Engineer: The target is a GTPase from Herminiimonas sp.

Target sequence: MTACTLVAGGSGTQRQAAIAARIDPQVGTAVILEGLHDAGSPLASAIATPLLQVTTIAVGCPCCGDGLVMRVTLDRVLRRQPATLYVSLADATHVPHFQQYLRAPPYAALVSLCPVVDCDA

Starting minibinder: SPPAIIAELEEVLEKGIIKLGPEMERLAKPYMKEVKRMLENGISDERFEAIIREVINLLEKDLQ

Co-folded model of the target and the binder:
């Protein structure tokens, strides 16, 4: 079972900083960053561990919450069975729908939802 | 049908001359219903191509 935390609000940089502050480098961790196109992720550079996998998904895909790229990415990430998963959502209004999506099969059996990290607060 | 949808994908992706082999067709099969829905919903050719190329790139990492 993968512990999944959705991270939303603020800027992309703020969401990455919130994730970086929470990562345990001795634990298998996956991060999906929606909406950031910077060359090289500051997150991957800042935390040099082979246990961390960071994937970036393109900005401004409203269908990505229930869209194809996010679904393929999520399926591939969860097949590796990381202990923790952070998903940075570019649009905080998508959080309730994405939570419902993860609570439905097949993800209900794969993911345990942690409290959302709200970077606007 | 899956074979017809694969043929349509190859036609749309002809700029890259991307052809799906039997293993890629198998890996893509769980997602083909969503691909069809995107086409039915009137997605632009440019956006569709970008999404499909990214999906193919992701799935290619699973080929051995």
């Amino acid at each position: 079972m993968t512990a999944c935390t959705l991270v939303a609000g603020g800027s992309g940089t703020q969401r990455q900083a919130a994730i970086a502050a929470r990562i345990d480098p001795q634990v298998g961790t996956a991060v999906i960053l929606e909406g950031l196109h910077d060359a090289g992720s500051p997150l991957a550079s800042a935390i040099a561990t082979p246990l961390l996998q960071v994937t970036t998904i393109a900005v401004g895909c409203p269908c990505c919450g229930d869209g194809l790229v996010m679904r393929v990415t999520l399926d591939r990430v969860l097949r590796r069975q990381p202990a923790t998963l952070y998903v940075s959502l570019a649009d905080a209004t998508h959080v309730p729908h994405f939570q419902q999506y993860l609570r439905a099969p097949p993800y209900a059996a794969l993911v345990s939802l942690c409290p959302v990290v709200d970077c606007d607060a | 049908s899956p074979p017809a949808i694969i043929a349509e994908l190859e036609e749309v992706l002809e700029k890259g001359i991307i052809k799906l082999g039997p293993e890629m067709e198998r890996l893509a099969k769980p997602y083909m219903k969503e691909v069809k829905r995107m086409l039915e919903n009137g997605i632009s050719d440019e956006r569709f191509e970008a999404i499909i190329r990214e999906v193919i790139n992701l799935l290619e990492k699973d080929l051995q």

Analyst: All structures and binding outcomes here are computed, not measured.

Engineer: The first mutant is E34N+V55I. Binder Glu34 rests on target Leu68, and binder Val55 on target Leu68, Val69 and Val72. What outcome for binding would you anticipate?

Analyst: A large predicted decline, with no reliable bound arrangement, so the parent sequence stays. Isoleucine may crowd a snug contact, or asparagine may weaken the binder's second helix.

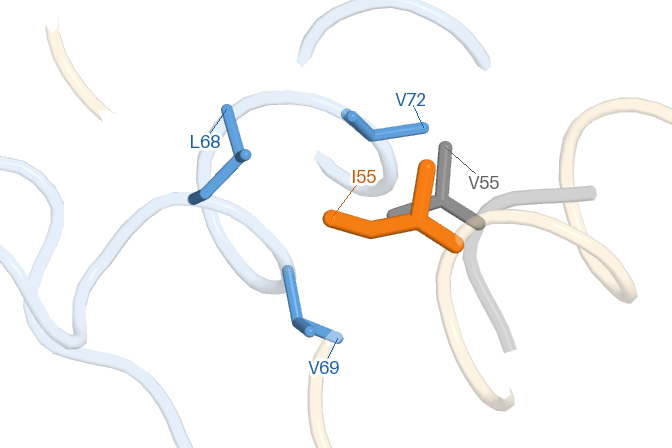
V55I beside target Leu68, Val69 and Val72, with the old side chain gray, the new one orange and target residues blue. The close-ups each come from a single predicted structure, whose polar contacts are dashed; the description keeps to bonds found in a majority of the models.

Engineer: Binder Tyr31 lies against target Leu68, Arg71 and Val72 and hydrogen-bonds to Asp75, while binder Met38 touches that same leucine. Does Y31E+M38W improve binding, or is it a liability?

Analyst: It's a severe predicted liability, with no convincing docking. Glutamate probably puts a repelling charge near target Asp75, and tryptophan may be too bulky.

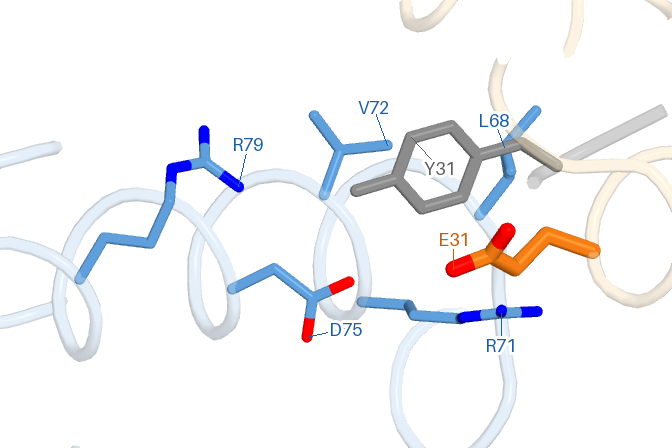
Y31E with target Leu68, Arg71, Val72 and Asp75.

Engineer: In the binder's third helix, Leu58 contacts target Val72 and makes a backbone hydrogen bond to Arg76. Binder Asp62 forms salt bridges with target Arg76 and Arg79. Is L58Y+D62E expected to increase affinity?

Analyst: No, a large decrease is expected, and placement becomes uncertain. The charge is conserved, so the extra size of either side chain may be responsible.

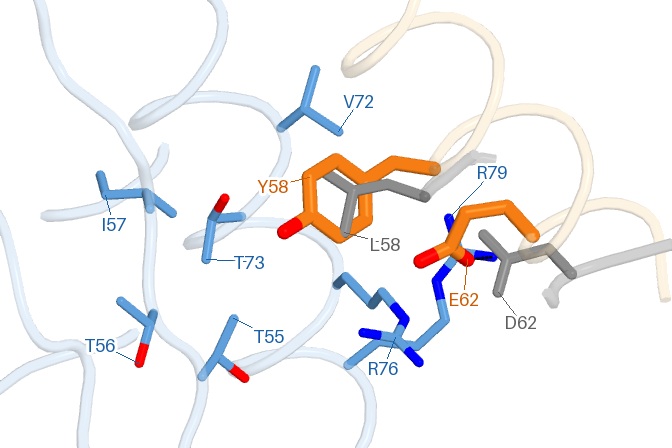
L58Y+D62E near target Val72, Thr73, Arg76 and Arg79.

Engineer: E10K+Y31D changes binder Glu10, a first-helix residue with no stable target contact, and the tyrosine bonded to target Asp75. Does it push affinity up or down?

Analyst: Far down, in the prediction, with no settled complex. Aspartate can't cover the ring's hydrophobic footprint, though the lysine may also contribute.

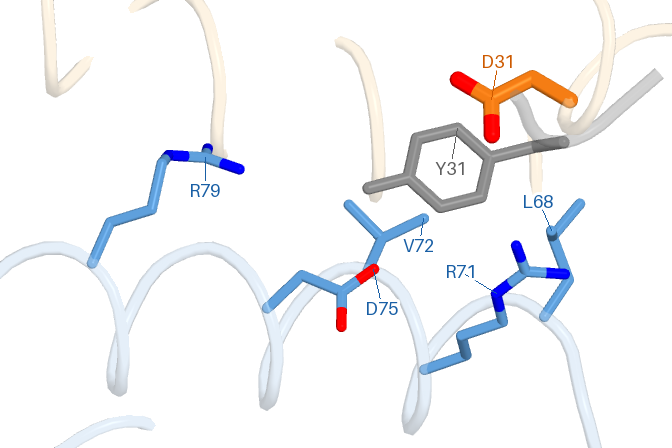
Y31D facing target Leu68, Arg71, Val72 and Asp75.

Engineer: Y31D+E34H replaces two binder residues touching target Leu68. Does it sacrifice binding strength?

Analyst: Yes, much predicted strength is lost, along with a dependable pose. Both mutants carrying Y31D fare badly, which casts suspicion on that change without isolating it.

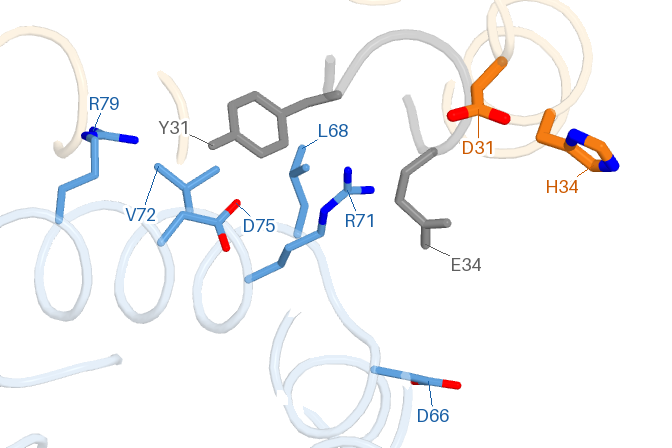
Y31D+E34H around target Asp66, Leu68, Arg71 and Asp75.

Engineer: Binder Arg47 touches target Cys61, and binder Lys61 leans on target Arg76. What would you anticipate from R47L+K61E?

Analyst: Essentially no predicted change, so neither is kept. Binder Leu47 has no lasting contact, while binder Glu61 forms a salt bridge with target Arg76, which binder Leu58 now also presses against. The gains and loss may cancel.

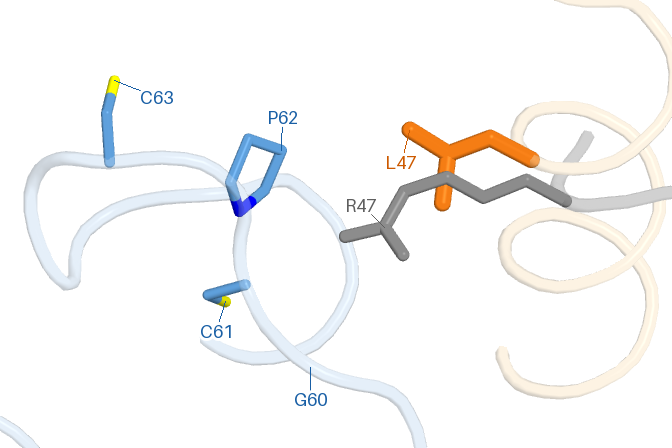
R47L by the target loop from Gly60 to Cys63.

Engineer: R47I+L58F alters the binder's contacts with target Cys61 and Val72. Is it a help or a liability?

Analyst: A major predicted liability, leaving no clear binding mode. Since binder position 47 tolerates leucine alongside K61E, crowding by the new ring at 58 seems the likelier cause.

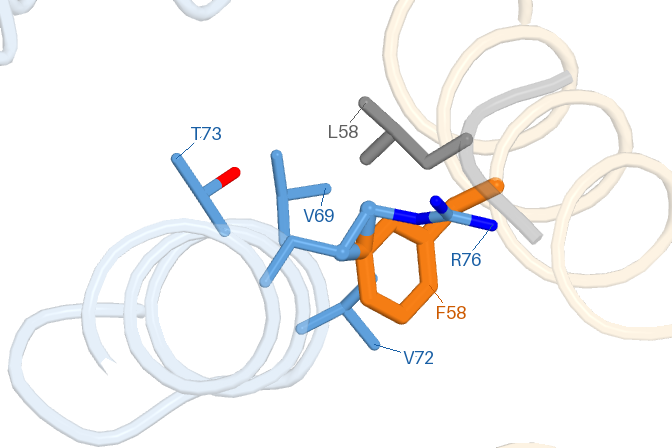
L58F among target Val69, Val72, Thr73 and Arg76.

Engineer: R47D+D62V replaces the binder arginine by target Cys61 and the aspartate paired with target Arg76 and Arg79. Should affinity increase?

Analyst: No, a steep decrease is expected, without a credible complex. Valine can't form those salt bridges, though the charge reversal at 47 may matter too.

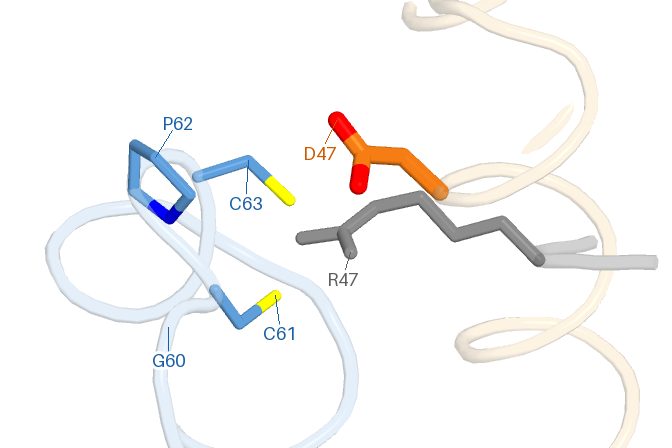
R47D near target Gly60, Cys61, Pro62 and Cys63.

Engineer: R47K+K61E revisits the binder residues touching target Cys61 and Arg76. In your opinion, does affinity go up or down?

Analyst: Neither direction, by prediction, and the parent sequence stands. Binder Lys47 loses the loop contact despite staying positive, while binder Glu61 and Leu58 again gain a salt bridge and packing with target Arg76. Positive charge at 47 appears dispensable here.

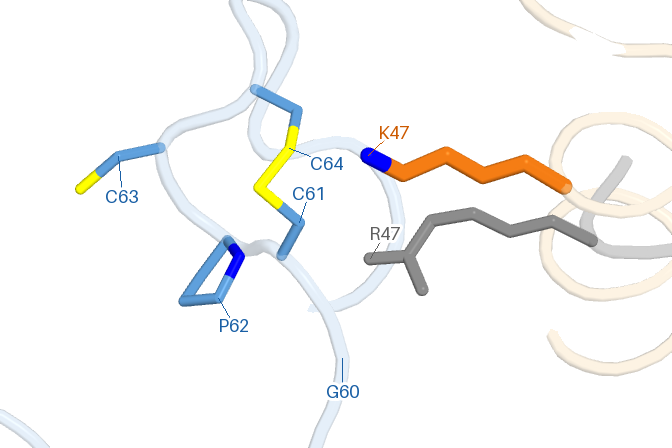
R47K alongside the target loop from Gly60 to Cys64.

Engineer: Binder Tyr31 offers its hydroxyl to target Asp75, and binder Val35 only grazes target Leu68. Does Y31F+V35A sacrifice strength?

Analyst: Yes, predicted strength falls, though less than in the mutants lacking the ring. Docking is again uncertain. Phenylalanine can't make the hydrogen bond, and alanine may loosen nearby packing.

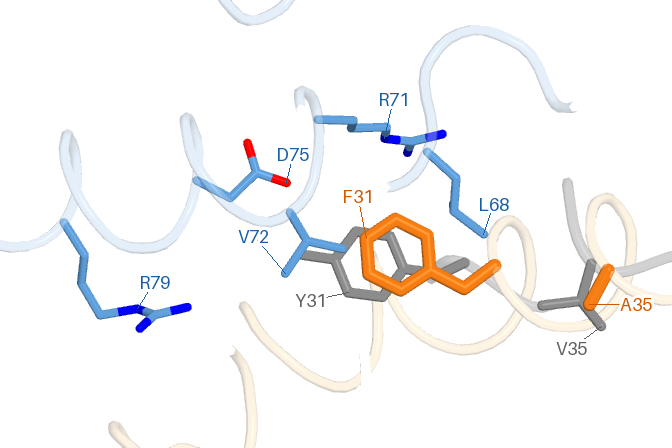
Y31F+V35A with target Leu68, Arg71, Val72 and Asp75.

Engineer: Binder Met38 covers target Leu68, and binder Asp62 pairs with two target arginines. What do you anticipate for M38R+D62W?

Analyst: A sharp predicted decline, with no trustworthy pose. Each change plausibly mismatches its site, putting charge against a hydrophobic leucine and a neutral ring where salt bridges belong.

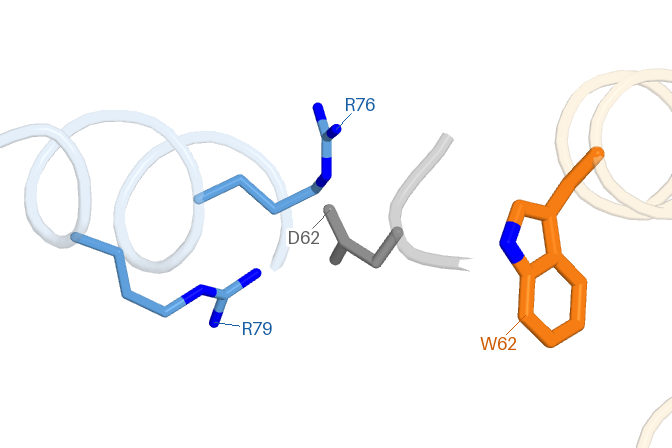
D62W beside target Arg76 and Arg79.

Engineer: Neither Leu27 nor Lys36, in the binder's second helix, consistently touches the target. Does L27Q+K36R improve binding or hinder it?

Analyst: It greatly hinders predicted binding, and the complex is unresolved. The contacts don't explain this; perhaps the leucine supports the binder's fold.

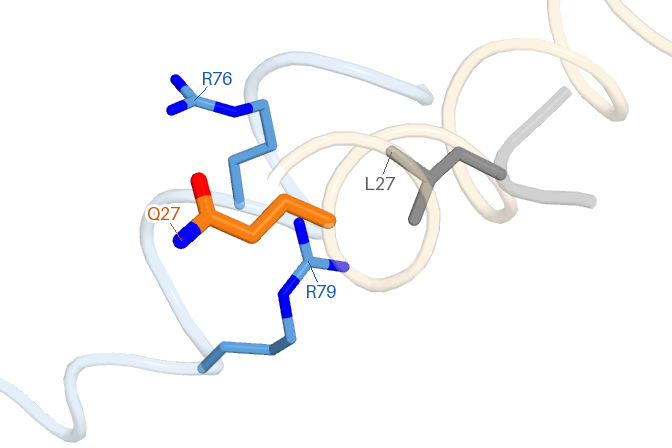
L27Q with target Arg76 and Arg79.

Engineer: Y31Q+D62Y changes the binder's partners for target Asp75, Arg76 and Arg79. Is higher affinity expected?

Analyst: No, much lower affinity is expected, with no definite placement. Glutamine can hydrogen-bond but lacks the ring's broad surface, and tyrosine lacks aspartate's charge, so both sites probably suffer.

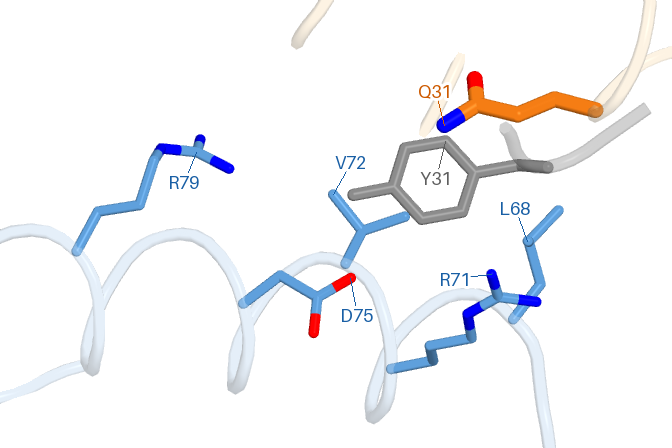
Y31Q amid target Leu68, Arg71, Val72 and Asp75.

Engineer: Binder Glu34 sits on target Leu68, and binder Leu59 on target Val72. Which way does E34Q+L59I push affinity?

Analyst: Strongly up, by prediction, and this becomes the parent sequence. Binder Gln34 still touches target Leu68 and adds hydrogen bonds to target Arg71 and the Pro62 backbone, while binder Ile59 only brushes target Val72. Binder Leu27 and Leu58 gain packing against target Asp75 and Arg76 respectively, and binder Arg47, Ile51 and Lys61 lose theirs. Unlike glutamate, glutamine can donate a hydrogen bond to a backbone carbonyl, which may explain the gain, although the changes aren't separated.

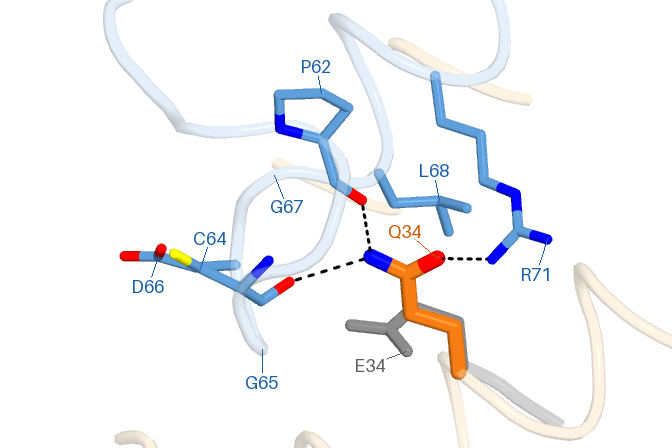
E34Q near target Pro62, Leu68 and Arg71.

Engineer: Binder Leu27 now meets target Asp75, and binder Pro30 skims target Arg71. Does L27Q+P30E cost binding strength?

Analyst: Yes, the predicted cost is heavy, and no reliable pose emerges. Glutamine may spoil the leucine's packing, or removing proline may reshape the helix.

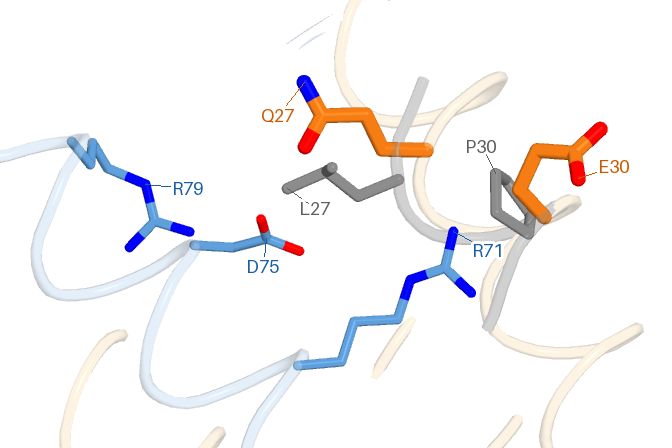
L27Q+P30E opposite target Arg71, Asp75 and Arg79.

Engineer: Binder Gln34 bonds to target Pro62 and Arg71, and binder Leu58 lies against target Val72 and Arg76. What would you expect from Q34L+L58Q?

Analyst: A large modelled decline, with docking in doubt. The swap likely misplaces both chemistries, removing a hydrogen-bonding amide at one site and putting one on a hydrophobic patch at the other.

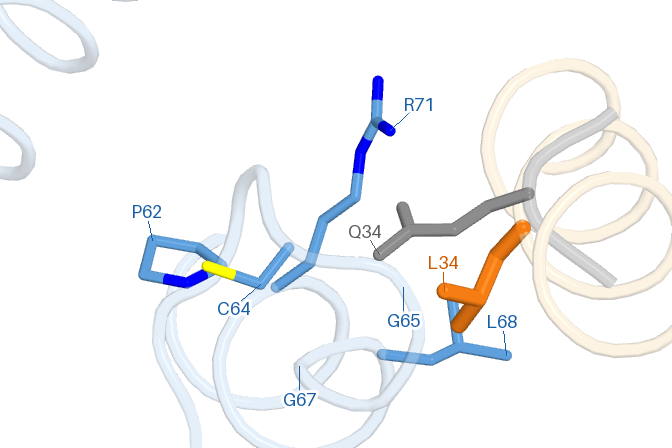
Q34L beside target Pro62, Leu68 and Arg71.

Engineer: L27K+V55W changes the binder leucine at target Asp75 and the valine nestled against target Leu68, Val69 and Val72. Is it an improvement or a liability?

Analyst: A serious predicted liability, without a convincing complex. Tryptophan probably overfills the valine's space, and any attraction between lysine and target Asp75 doesn't rescue it.

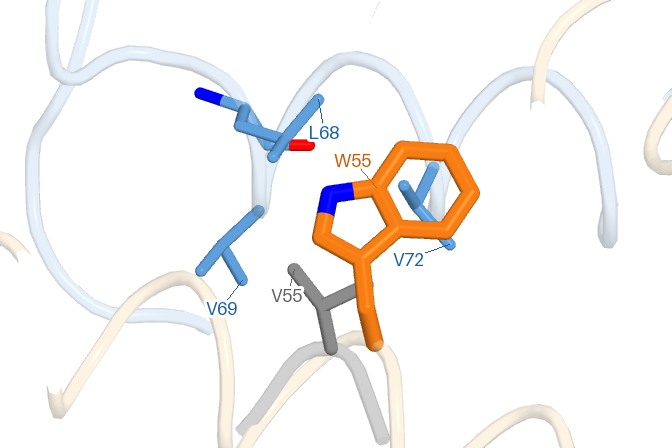
V55W against target Leu68, Val69 and Val72.

Engineer: Binder Pro30 and Ile59 make only glancing contact with target Arg71 and Val72, respectively. Is P30E+I59L expected to increase affinity?

Analyst: Yes, an increase is expected, and both changes enter the parent sequence. Binder Glu30 lies along target Arg71 and forms a salt bridge with it, while the restored Leu59 regains target Val72. Packing against target Arg76 shifts from binder Leu58 to Lys61. Charge pairing, leucine's fit or both could help, and L27Q now looks the likelier problem in L27Q+P30E.

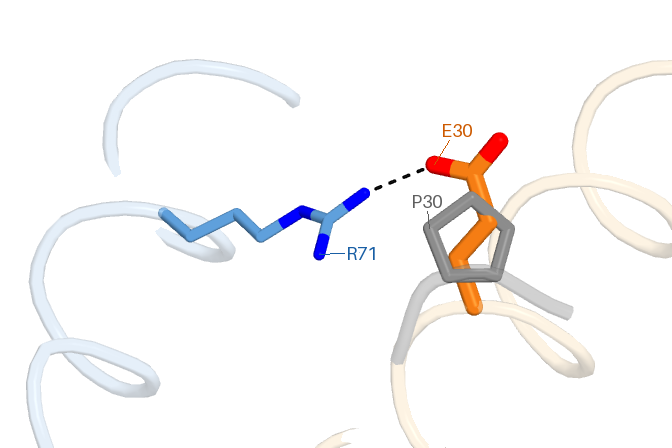
P30E with target Arg71.

Engineer: Binder Met24 just reaches target Arg79, and binder Leu27 rests on target Asp75. Does M24F+L27Q move affinity up or down?

Analyst: Sharply down, as modelled, with no secure placement, so neither is kept. Every mutant replacing binder Leu27 fares badly, suggesting a packing role, though each carries a second change.

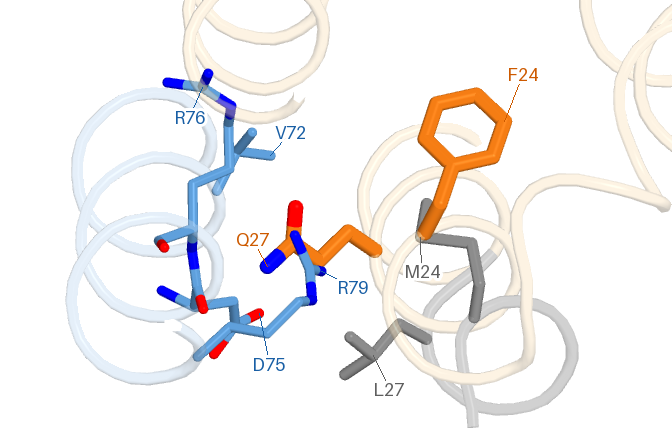
M24F+L27Q near target Val72, Asp75, Arg76 and Arg79.

Engineer: Which design comes out best overall?

Analyst: The one with the net changes P30E+E34Q, predicted to bind far better than the start: SPPAIIAELEEVLEKGIIKLGPEMERLAKEYMKQVKRMLENGISDERFEAIIREVINLLEKDLQ

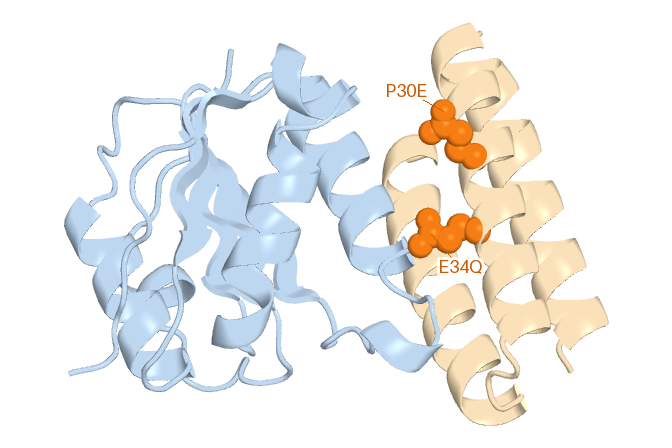
The whole final complex, with the target pale blue, the binder pale orange and side chains differing from the start as orange spheres.

Engineer: What does this target want from a binder?

Analyst: The predictions favor close hydrophobic cover for the target helix bearing Leu68, Val69 and Val72. The binder supplies it with tyrosine at 31, which also bonds to target Asp75, methionine at 38, a compact valine at 55 and leucines at 58 and 59, with Leu27 at the edge.

Around that patch, they favor acidic binder residues facing arginines: Glu30 for target Arg71, and Asp62 for target Arg76 and Arg79. A neutral glutamine suits binder position 34, although the best design retains only its contact with target Leu68, so its hydrogen bonds may not be the whole explanation. Binder positions 47 and 61 seem more tolerant, though Arg47 ends up paired with target Asp66.

Because the changes come in pairs, individual roles remain inferences. The predictions argue against extra bulk at binder positions 55 and 58, polar replacements for Leu27 or Leu58, and losing the ring at 31 or the charge at 62.